A leucine near the start of a helix lies in the midst of this binding site, approached by loops from both chains of an antibody Fv. It belongs to the target, a RelE/ParE family toxin of a type II toxin-antitoxin system from Flavobacteriales. All structures and binding effects described here are predicted by computation, not measured.

Target sequence: MFEINILLRAELEVDEIAEYYESLSNGLGTKFFNEYQKYVDTLNTFPFFEEKYNIVRTLSLKKFPYTIHFTVDEINKIVTVYAVTSNYQNPNTTRIKL

Starting antibody: VH: QVQLQQSGPDVVRPGVSVKISCKGSGYDLLRAWMHWVKQSHAKSLEWIGVIHARYEYIKYNQKFKGKAAITVDKSSSTAYLELARLTSEDSAIYYCASILRPTEGWYWGQGTSVTVSS VL: DIVLTQSPATLSVTPGDSVSLSCRASQTFMNDLHWYQQKSHESPRLLIKYSSESLSGIPSRFSGSGSGTDFTLSINSVETEDFGMYFCQQMMISSQTFGAGTKLELK

The two are predicted to dock like this:
């Protein structure tokens, strides 16, 4: 079991996305957050998705066009979520520089 | 203008519980991550937990599980911290702190002193 | 768990001095480290976010630097109103850590 740590920047990005969806339809922001949280929770038991750049791994949401960026510290059993970004943005602008 | 107003100081006996309020104004509580922080006599700061009212999301620091209960009343824009089975180690100043957006800033309440006197 | 080690514990200075306060993290992370000032009988006030981002309403004499594990808060030409406690904080929604603080006091 991995401890999941989400950077403040990533949580604030999630809030911005959820507020955007809530502005489109009442309750849609909560649906986005629930989908996001479901995918983050899977990292507790199986975080070993492909490293996409440097040591950063990604996990794309199914129902919303957003991708979770994270790293895994296997020794300390820690997953760190760095960002949640739109799938429609240029990868050069969304990738995290560690 | 965002303000977080906390309830006044409490002096209580060991073994009882206390409930601290944090009323927000100038922002929408449904959009905020409301945190609670303990500051002990050593002036150290410890994170207790966080609540987000819209998502109904609550998370606690493991050290405070079973000690602290965080709730919110959406209709009054008020968050609450309840502390159970108080001992002298619970004597501290308790802060609420709100994080709304990266661009909207971070806000702290004025603090609530809790003194557990035997 | 992340441990934040602040040094020195106390820093005695004369107004007009320039000082540096250190915060070292037990493991590396992005620039997700923040600095707070706390004056006597007041709540903490955010001075610097994300290691080095300045904030509206905070005097320009306060600046932050560093990344990874070593972070510094600099105060250029300390004023009498600056005396108090300074804390570093690593903040993640699911895990938050504070340093023990550095007391800035009049020499």
């Amino acid at each position: 079991m991995f401890e999941i740590n989400i950077l403040l920047r990533a949580e604030l990005e999630v809030d911005e996305i959820a507020e955007y969806y809530e502005s489109l339809s009442n309750g849609l922001g909560t649906k986005f957050f629930n989908e996001y949280q479901k995918y983050v929770d899977t990292l507790n038991t199986f975080p070993f998705f492909e490293e996409k750049y440097n040591i950063v791994r990604t996990l794309s949401l199914k129902k919303f066009p957003y991708t979770i960026h994270f790293t895994v510290d296997e020794i300390n059993k820690i997953v760190t979520v760095y960002a949640v970004t739109s799938n429609y943005q240029n990868p050069n602008t969304t990738r995290i520089k560690l | 203008q965002v303000q977080l107003q906390q309830s006044g100081p409490d002096v209580v006996r060991p073994g009882v519980s206390v409930k601290i309020s944090c009323k927000g104004s100038g922002y929408d509580l449904l959009r905020a991550w409301m945190h609670w922080v303990k500051q002990s006599h050593a002036k150290s700061l410890e994170w207790i937990g966080v609540i987000h009212a819209r998502y109904e999301y609550i998370k606690y620091n493991q050290k405070f599980k079973g000690k602290a209960a965080i709730t919110v009343d959406k209709s009054s824009s008020t968050a609450y911290l309840e502390l159970a089975r108080l001992t002298s180690e619970d004597s501290a100043i308790y802060y609420c702190a709100s994080i709304l957006r990266p661009t909207e800033g971070w806000y702290w309440g004025q603090g609530t002193s809790v003194t557990v006197s035997s | 768990d992340i441990v934040l080690t602040q040094s020195p514990a106390t820093l005695s200075v004369t107004p007009g001095d320039s000082v540096s306060l250190s915060c070292r993290a037990s493991q590396t992370f992005m620039n997700d480290l923040h600095w707070y000032q706390q004056k006597s009988h007041e709540s903490p006030r955010l001075l610097i976010k994300y290691s080095s981002e300045s904030l509206s309403g905070i005097p320009s004499r306060f600046s932050g630097s560093g990344s990874g594990t070593d972070f510094t808060l600099s105060i250029n030409s300390v004023e009498t109103e600056d005396f108090g406690m300074y804390f570093c904080q690593q903040m993640m929604i699911s895990s938050q850590t504070f340093g023990a603080g550095t007391k800035l006091e009049l020499k």

Residues are numbered sequentially along each chain. The leucine is target Leu8. At the outset, light-chain loops cover it and the preceding strand, while heavy-chain loops also reach target Asp15, Glu19 and Phe33. Each variant is built on and compared with the parent sequence, the best design up to that point.

With heavy-chain Arg101 to His, in CDR-H3, predicted binding is essentially unchanged. The arginine forms a salt bridge with target Glu19, whereas the shorter histidine only grazes target Glu16. The bridge appears dispensable, perhaps because heavy-chain Arg31 also pairs with Glu19 in the parent sequence. Arg101 stays.

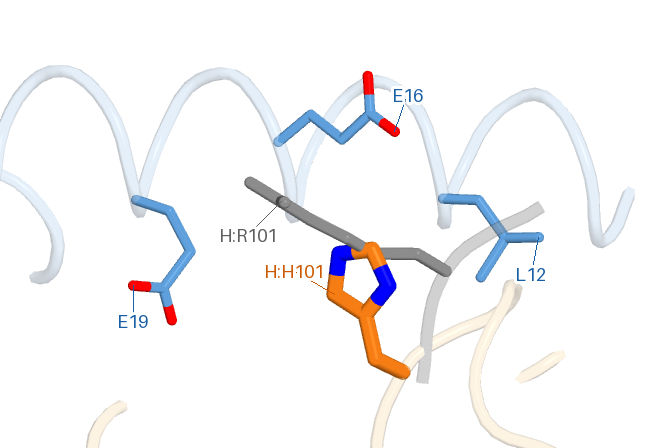
Heavy-chain Arg101 to His near target Leu12, Glu16 and Glu19, with the old side chain gray, the new one orange and target residues blue. Only one of the repeated predictions is pictured each time, with dashes for its possible hydrogen bonds; the text goes by what most predictions agree on, which may be fewer bonds.

Heavy-chain Tyr55 to Gln, in CDR-H2, is predicted to bind far worse. The tyrosine hydrogen bonds to target Asp15 and rests against target Ala18 and Phe33, bridging two helices. With glutamine, the complex cannot be modelled reliably. Glutamine can hydrogen bond but has no ring, suggesting that flat packing surface matters here. Tyr55 is kept.

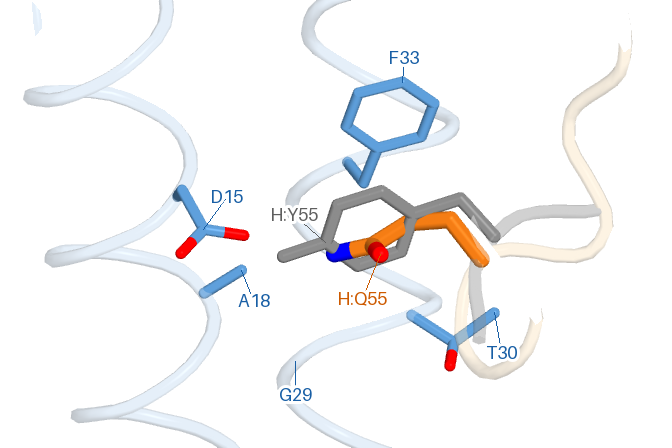
Heavy-chain Tyr55 to Gln beside target Asp15, Ala18 and Phe33.

Heavy-chain Tyr57 to Phe, also in CDR-H2, leaves predicted binding about the same. Either ring lies against target Phe33, and phenylalanine also reaches target Gln37. The hydroxyl seems to contribute little, and the parent sequence stands.

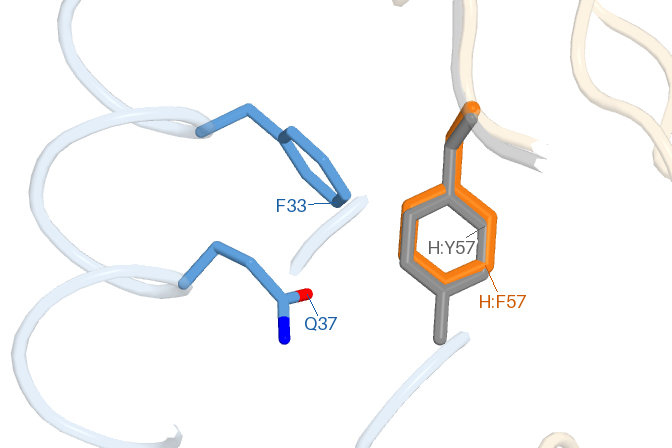
Heavy-chain Tyr57 to Phe with target Phe33 and Gln37.

Combining heavy-chain Tyr57 to Arg with light-chain Asp32 to Glu reduces predicted binding. Arginine still touches target Phe33. In CDR-L1, glutamate keeps the contact with target Leu7 but loses aspartate's hydrogen bond to the Leu8 backbone, plausibly because it is too long. Heavy-chain Trp33 also loses its packing on target Phe33, and heavy-chain Tyr55 its bond to target Asp15. Either substitution could be responsible, and neither is adopted.

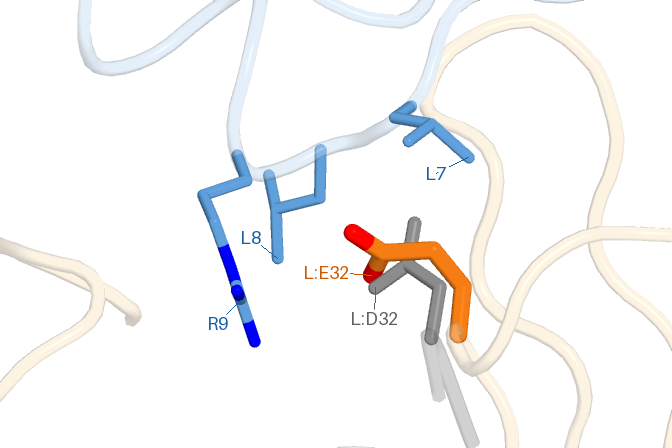
Light-chain Asp32 to Glu beside target Leu7, Leu8 and Arg9.

Heavy-chain Tyr55 to Ala together with light-chain His34 to Phe is predicted to destabilize the complex severely. No dependable pose emerges. Alanine removes the ring that meets target Ala18 and Phe33, while the histidine had only brushed target Leu8. The glutamine result makes loss of the ring a likely cause, though the phenylalanine may contribute. Both are discarded.

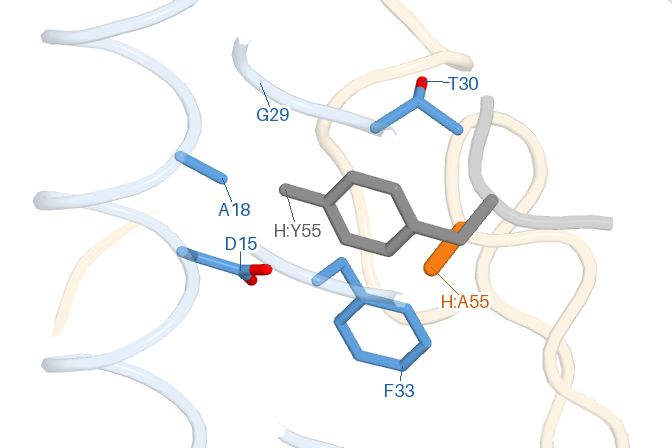
Heavy-chain Tyr55 to Ala, laid onto the parent's pose, near target Asp15, Ala18 and Phe33.

Light-chain Met91 to Pro, in CDR-L3, is predicted to bind better. Proline packs against target Leu8, as methionine does, but the surroundings shift. Light-chain Ser94 trades a hydrogen bond to the target Ile4 backbone for a backbone hydrogen bond with target Glu11, heavy-chain Arg54 reaches target Glu22, and heavy-chain Trp106 leaves Leu8. Proline restricts backbone motion and may hold the loop in a favorable shape. This variant becomes the parent sequence.

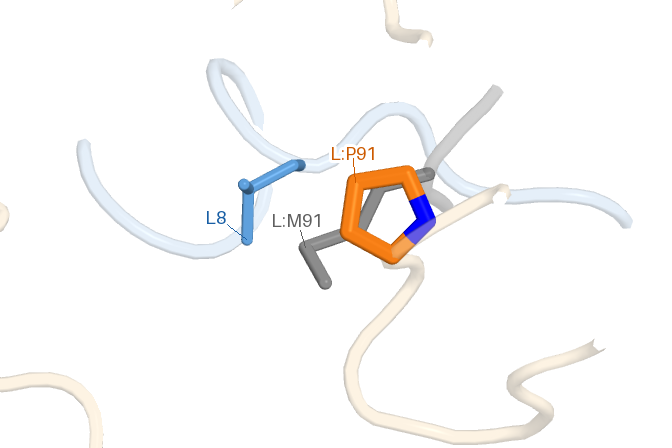
Light-chain Met91 to Pro with target Leu8.

When heavy-chain Ile99 to Val accompanies light-chain Ile93 to Val, predicted binding is sharply reduced. Each side chain loses just a methyl group. Yet heavy-chain Val99 no longer reaches target Leu8 or Leu12, and light-chain Val93 holds target Glu11 but releases Leu8. Heavy-chain Trp33 also loses target Asp15. The packing around Leu8 probably depends on side-chain length, and both isoleucines remain.

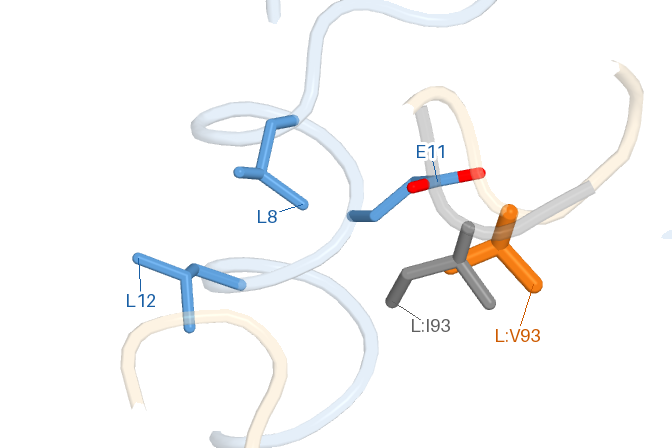
Light-chain Ile93 to Val near target Leu8, Glu11 and Leu12.

Heavy-chain Arg54 to Leu with light-chain Gln96 to Ala is predicted to stabilize the complex. In CDR-H2, leucine keeps arginine's packing against target Glu22 and adds a backbone hydrogen bond with target Thr30. Light-chain position 96 has no persistent target contact in either form. Elsewhere, light-chain Asp32 gains packing on target Leu8, and heavy-chain Arg31 stops packing on target Glu19. Leucine offers the more direct explanation, but alanine could act through CDR-L3 shape. Both enter the parent sequence.

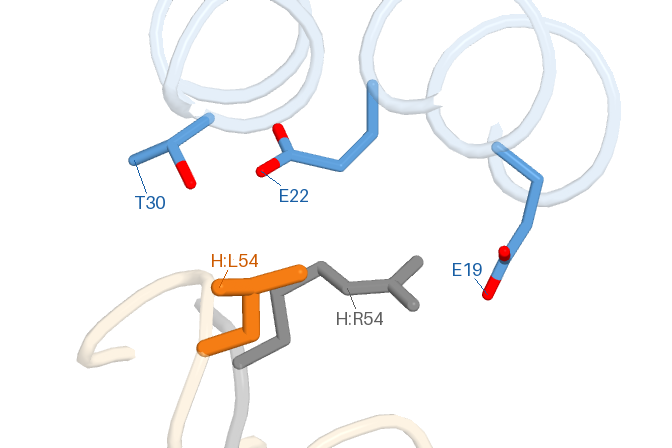
Heavy-chain Arg54 to Leu near target Glu19, Glu22 and Thr30.

The variant carrying heavy-chain Leu54 to Phe and light-chain Asp32 to Ser is predicted to bind much worse. Its placement on the target is too uncertain to assign contacts. Phenylalanine might crowd the space by target Glu22 and Thr30, or serine might be too small to replace aspartate against target Leu8. The parent sequence is retained.

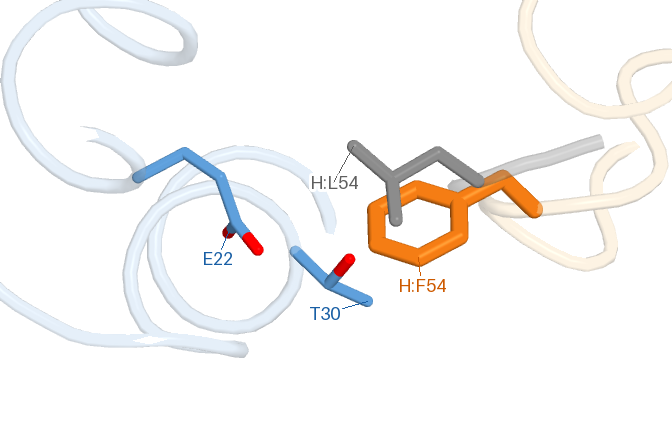
Heavy-chain Leu54 to Phe beside target Glu22 and Thr30.

Light-chain Tyr50 to Asp plus light-chain Ile93 to Met greatly reduces predicted binding. The CDR-L2 tyrosine lies against target Leu8, whereas aspartate makes no lasting contact. Methionine keeps target Glu11 but extends toward Leu12 and Asp15 instead of Leu8, and light-chain Pro91 loses Leu8 too. Uncovering this hydrophobic residue from several sides is a plausible cause. Neither substitution is kept.

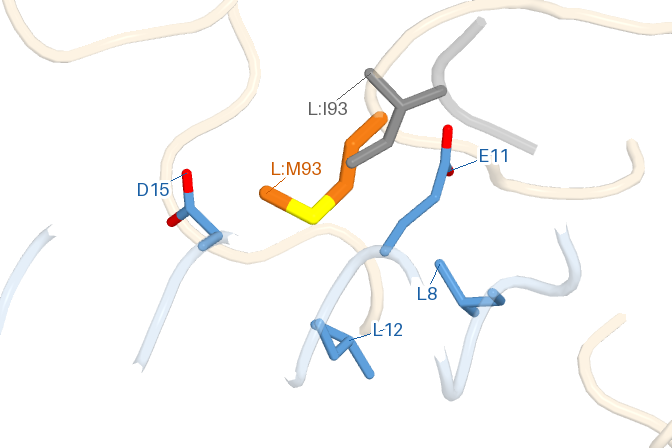
Light-chain Ile93 to Met with target Leu8, Glu11, Leu12 and Asp15.

Light-chain Pro91 to Trp is predicted to destabilize the complex strongly. Proline fits against target Leu8, but the tryptophan variant yields no trustworthy arrangement. Since methionine is also accommodated here, the bulky, rigid indole probably exceeds the available space. Pro91 stays.

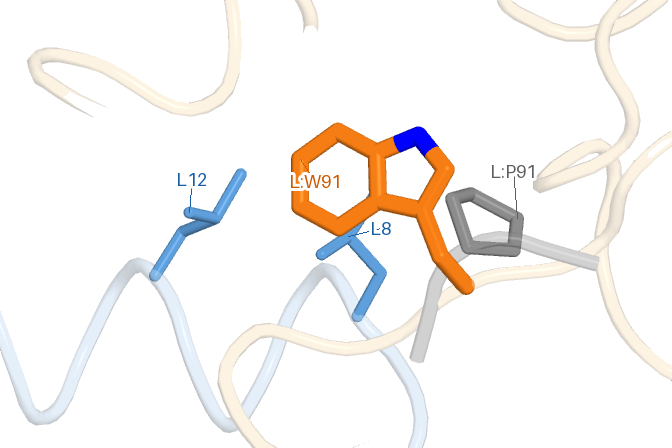
Light-chain Pro91 to Trp, laid onto the parent's pose, near target Leu8 and Leu12.

For heavy-chain Trp106 to Met with light-chain Ile93 to Leu, predicted binding is roughly unchanged. Neither residue at heavy-chain position 106 holds a stable target contact. Light-chain Leu93 keeps target Glu11 and exchanges Leu8 for Leu12 and Asp15, as methionine did. Here, however, light-chain Met92 gains Leu8 and Glu11, possibly offsetting this and the packing lost by light-chain Met30 and Asp32. The similar shift hints that Asp50 caused much of the earlier loss. The parent sequence stands.

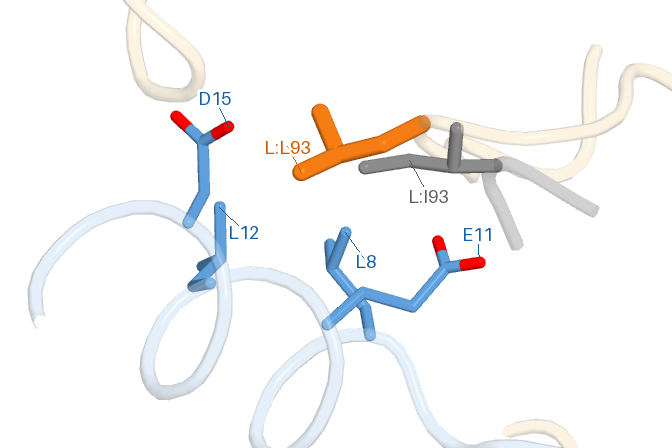
Light-chain Ile93 to Leu with target Leu8, Glu11, Leu12 and Asp15.

Pairing heavy-chain Tyr57 to Phe with light-chain Ile93 to Ala gives a variant predicted to bind far worse. Phenylalanine preserves the contacts with target Phe33 and Gln37. Alanine retains target Glu11 but cannot reach Leu8, and light-chain Met92 loses target Leu7. New light-chain contacts with target Asn5 and Ile78 apparently do not compensate. Because Phe57 alone was neutral in an earlier parent, alanine is the likelier cause. Both are set aside.

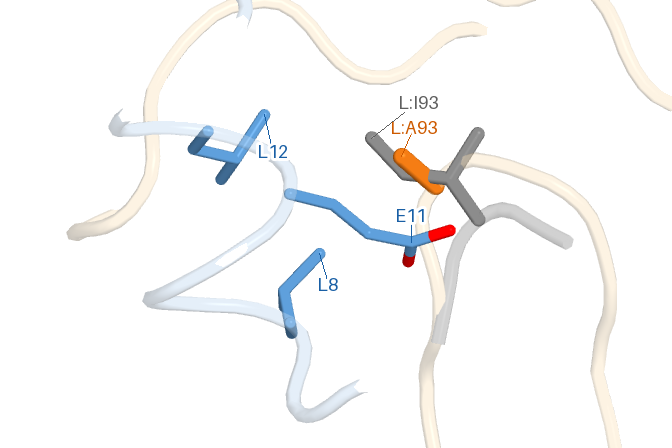
Light-chain Ile93 to Ala near target Leu8, Glu11 and Leu12.

Predicted binding is reduced by heavy-chain Trp33 to Arg with light-chain His34 to Leu. The CDR-H1 tryptophan hydrogen bonds to target Asp15 and packs against both Asp15 and target Phe33. Arginine forms salt bridges with target Glu11 and Asp15 but gives up Phe33. Leucine loses histidine's faint contact with target Leu8, and light-chain hydrogen bonds to target Glu3 and Asn5 disappear. Charge pairing may be a poor replacement for the indole, although leucine could share the blame. Neither is carried forward.

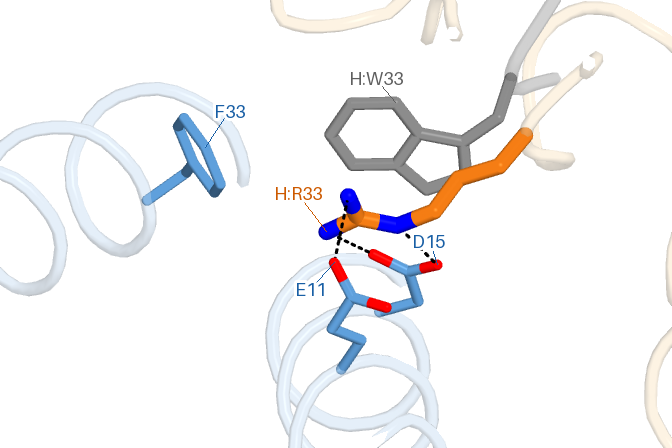
Heavy-chain Trp33 to Arg beside target Glu11, Asp15 and Phe33.

With heavy-chain Pro102 to Glu and light-chain Met92 to Gln, predicted binding is improved. Proline's contact with target Leu12 goes, but heavy-chain Glu104 takes it up, and heavy-chain Arg101 regains its salt bridge with target Glu19. Methionine spans target Asn5, Ile6 and Leu7, while glutamine touches only Asn5. Light-chain Asp32 replaces light-chain Met30 on Leu7, and CDR-L3 loses its backbone hydrogen bonds with target Glu11. These exchanges do not clearly explain the gain, though CDR-H3 may settle better without proline. Both substitutions join the parent sequence.

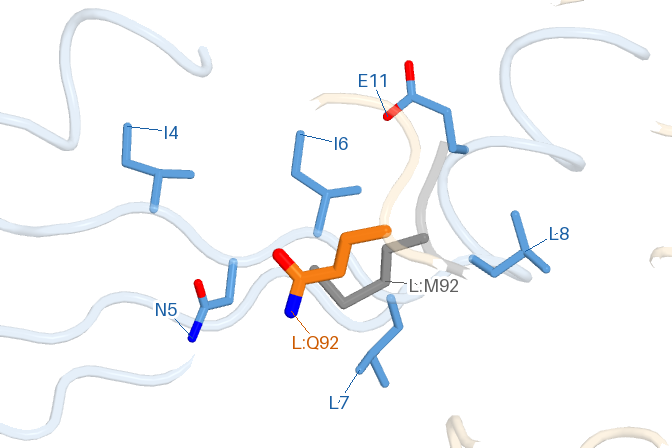
Light-chain Met92 to Gln along target Asn5, Ile6, Leu7 and Leu8.

Light-chain Asp32 to Tyr with light-chain Gln92 to His is predicted to bind markedly worse. Tyrosine touches target Leu7 and Arg9 but forfeits aspartate's packing on Leu8 and its hydrogen bond to that residue's backbone. Histidine exchanges target Asn5 for a hydrogen bond to the Ile6 backbone. Light-chain His34 and Ile93 also lose Leu8, suggesting that the new rings disturb the fit around it. The parent sequence is kept.

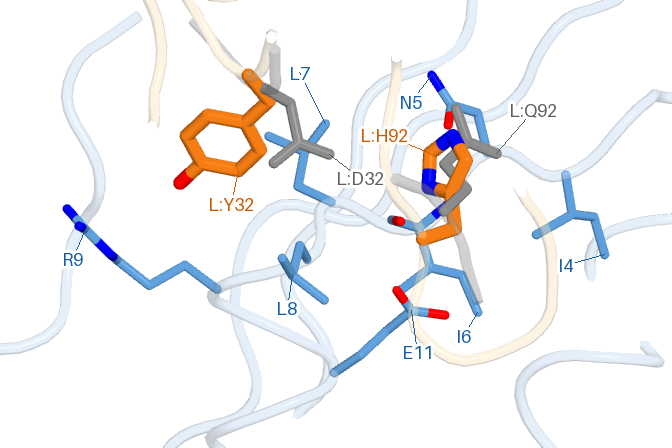
Light-chain Asp32 to Tyr and Gln92 to His along target Ile4 to Arg9 and Glu11.

Heavy-chain Leu54 to Val with light-chain Phe29 to Leu has little effect on predicted binding. Valine gives up target Glu22 and the backbone hydrogen bond with target Thr30, which it now merely skims. Light-chain position 29 is only marginally in contact with target Leu7 either way. Leucine's particular contacts at heavy-chain position 54 thus seem inessential. Neither substitution is adopted.

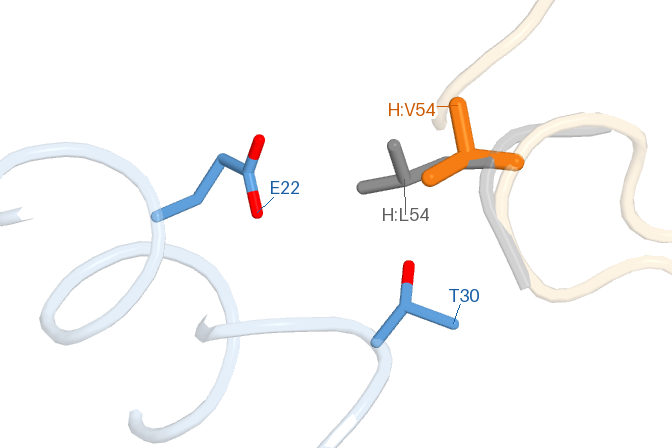
Heavy-chain Leu54 to Val near target Glu22 and Thr30.

Heavy-chain Tyr55 to His leaves predicted binding close to that of the parent sequence. Histidine loses target Asp15 and Ala18 but stays against Phe33, and it packs on and hydrogen bonds to target Thr30. The heavy-chain Leu54 bond to Thr30 and the Arg101 salt bridge are lost. Set beside glutamine and alanine, this suggests that an aromatic ring matters more than the specific bond to Asp15. Tyr55 remains.

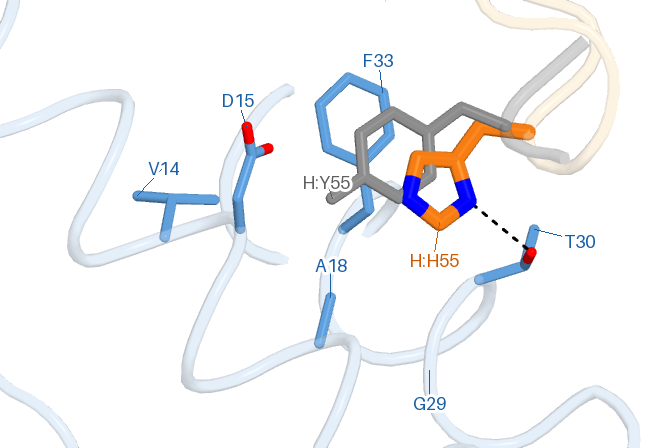
Heavy-chain Tyr55 to His among target Asp15, Ala18, Thr30 and Phe33.

The best design carries heavy-chain Arg54 to Leu and Pro102 to Glu, and light-chain Met91 to Pro, Met92 to Gln and Gln96 to Ala. It is predicted to bind far better than the starting antibody, with a confidently modelled interface.

Final antibody: VH: QVQLQQSGPDVVRPGVSVKISCKGSGYDLLRAWMHWVKQSHAKSLEWIGVIHALYEYIKYNQKFKGKAAITVDKSSSTAYLELARLTSEDSAIYYCASILRETEGWYWGQGTSVTVSS VL: DIVLTQSPATLSVTPGDSVSLSCRASQTFMNDLHWYQQKSHESPRLLIKYSSESLSGIPSRFSGSGSGTDFTLSINSVETEDFGMYFCQQPQISSATFGAGTKLELK

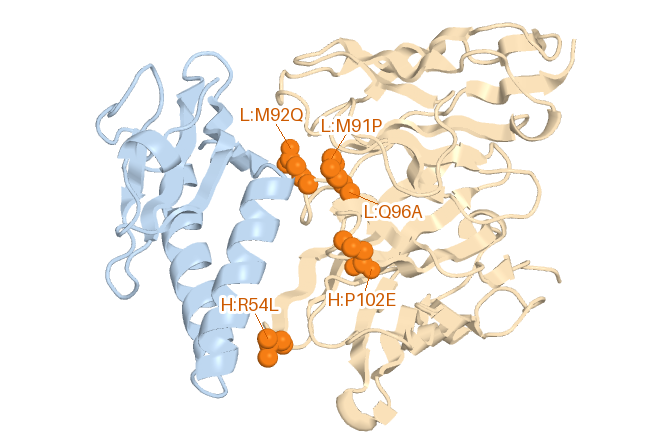
The final complex, with the target pale blue, the antibody pale orange and side chains that differ from the start as orange spheres.

The predictions favor a binder that closely surrounds target Leu8. On the light chain, this means compact proline at position 91, a long aliphatic residue such as isoleucine or leucine at 93, tyrosine at 50, and aspartate at 32 to bond with the target backbone. Only Pro91 is supported by an isolated substitution, and the others are inferred from paired ones. The second favored feature is aromatic packing around target Asp15 and Phe33, supplied by heavy-chain Trp33, tyrosine or histidine at 55, and tyrosine or phenylalanine at 57. Leucine or valine suits heavy-chain position 54.

The predictions argue against losing the ring at heavy-chain position 55 or placing tryptophan at light-chain position 91. Less directly, they disfavor shortening the isoleucines near target Leu8 and replacing light-chain Asp32 or Tyr50. Although the target helix is acidic, arginine in place of heavy-chain Trp33 shows no predicted benefit, and the heavy-chain Arg101 salt bridge appears optional, so close packing looks more valuable here than added charge.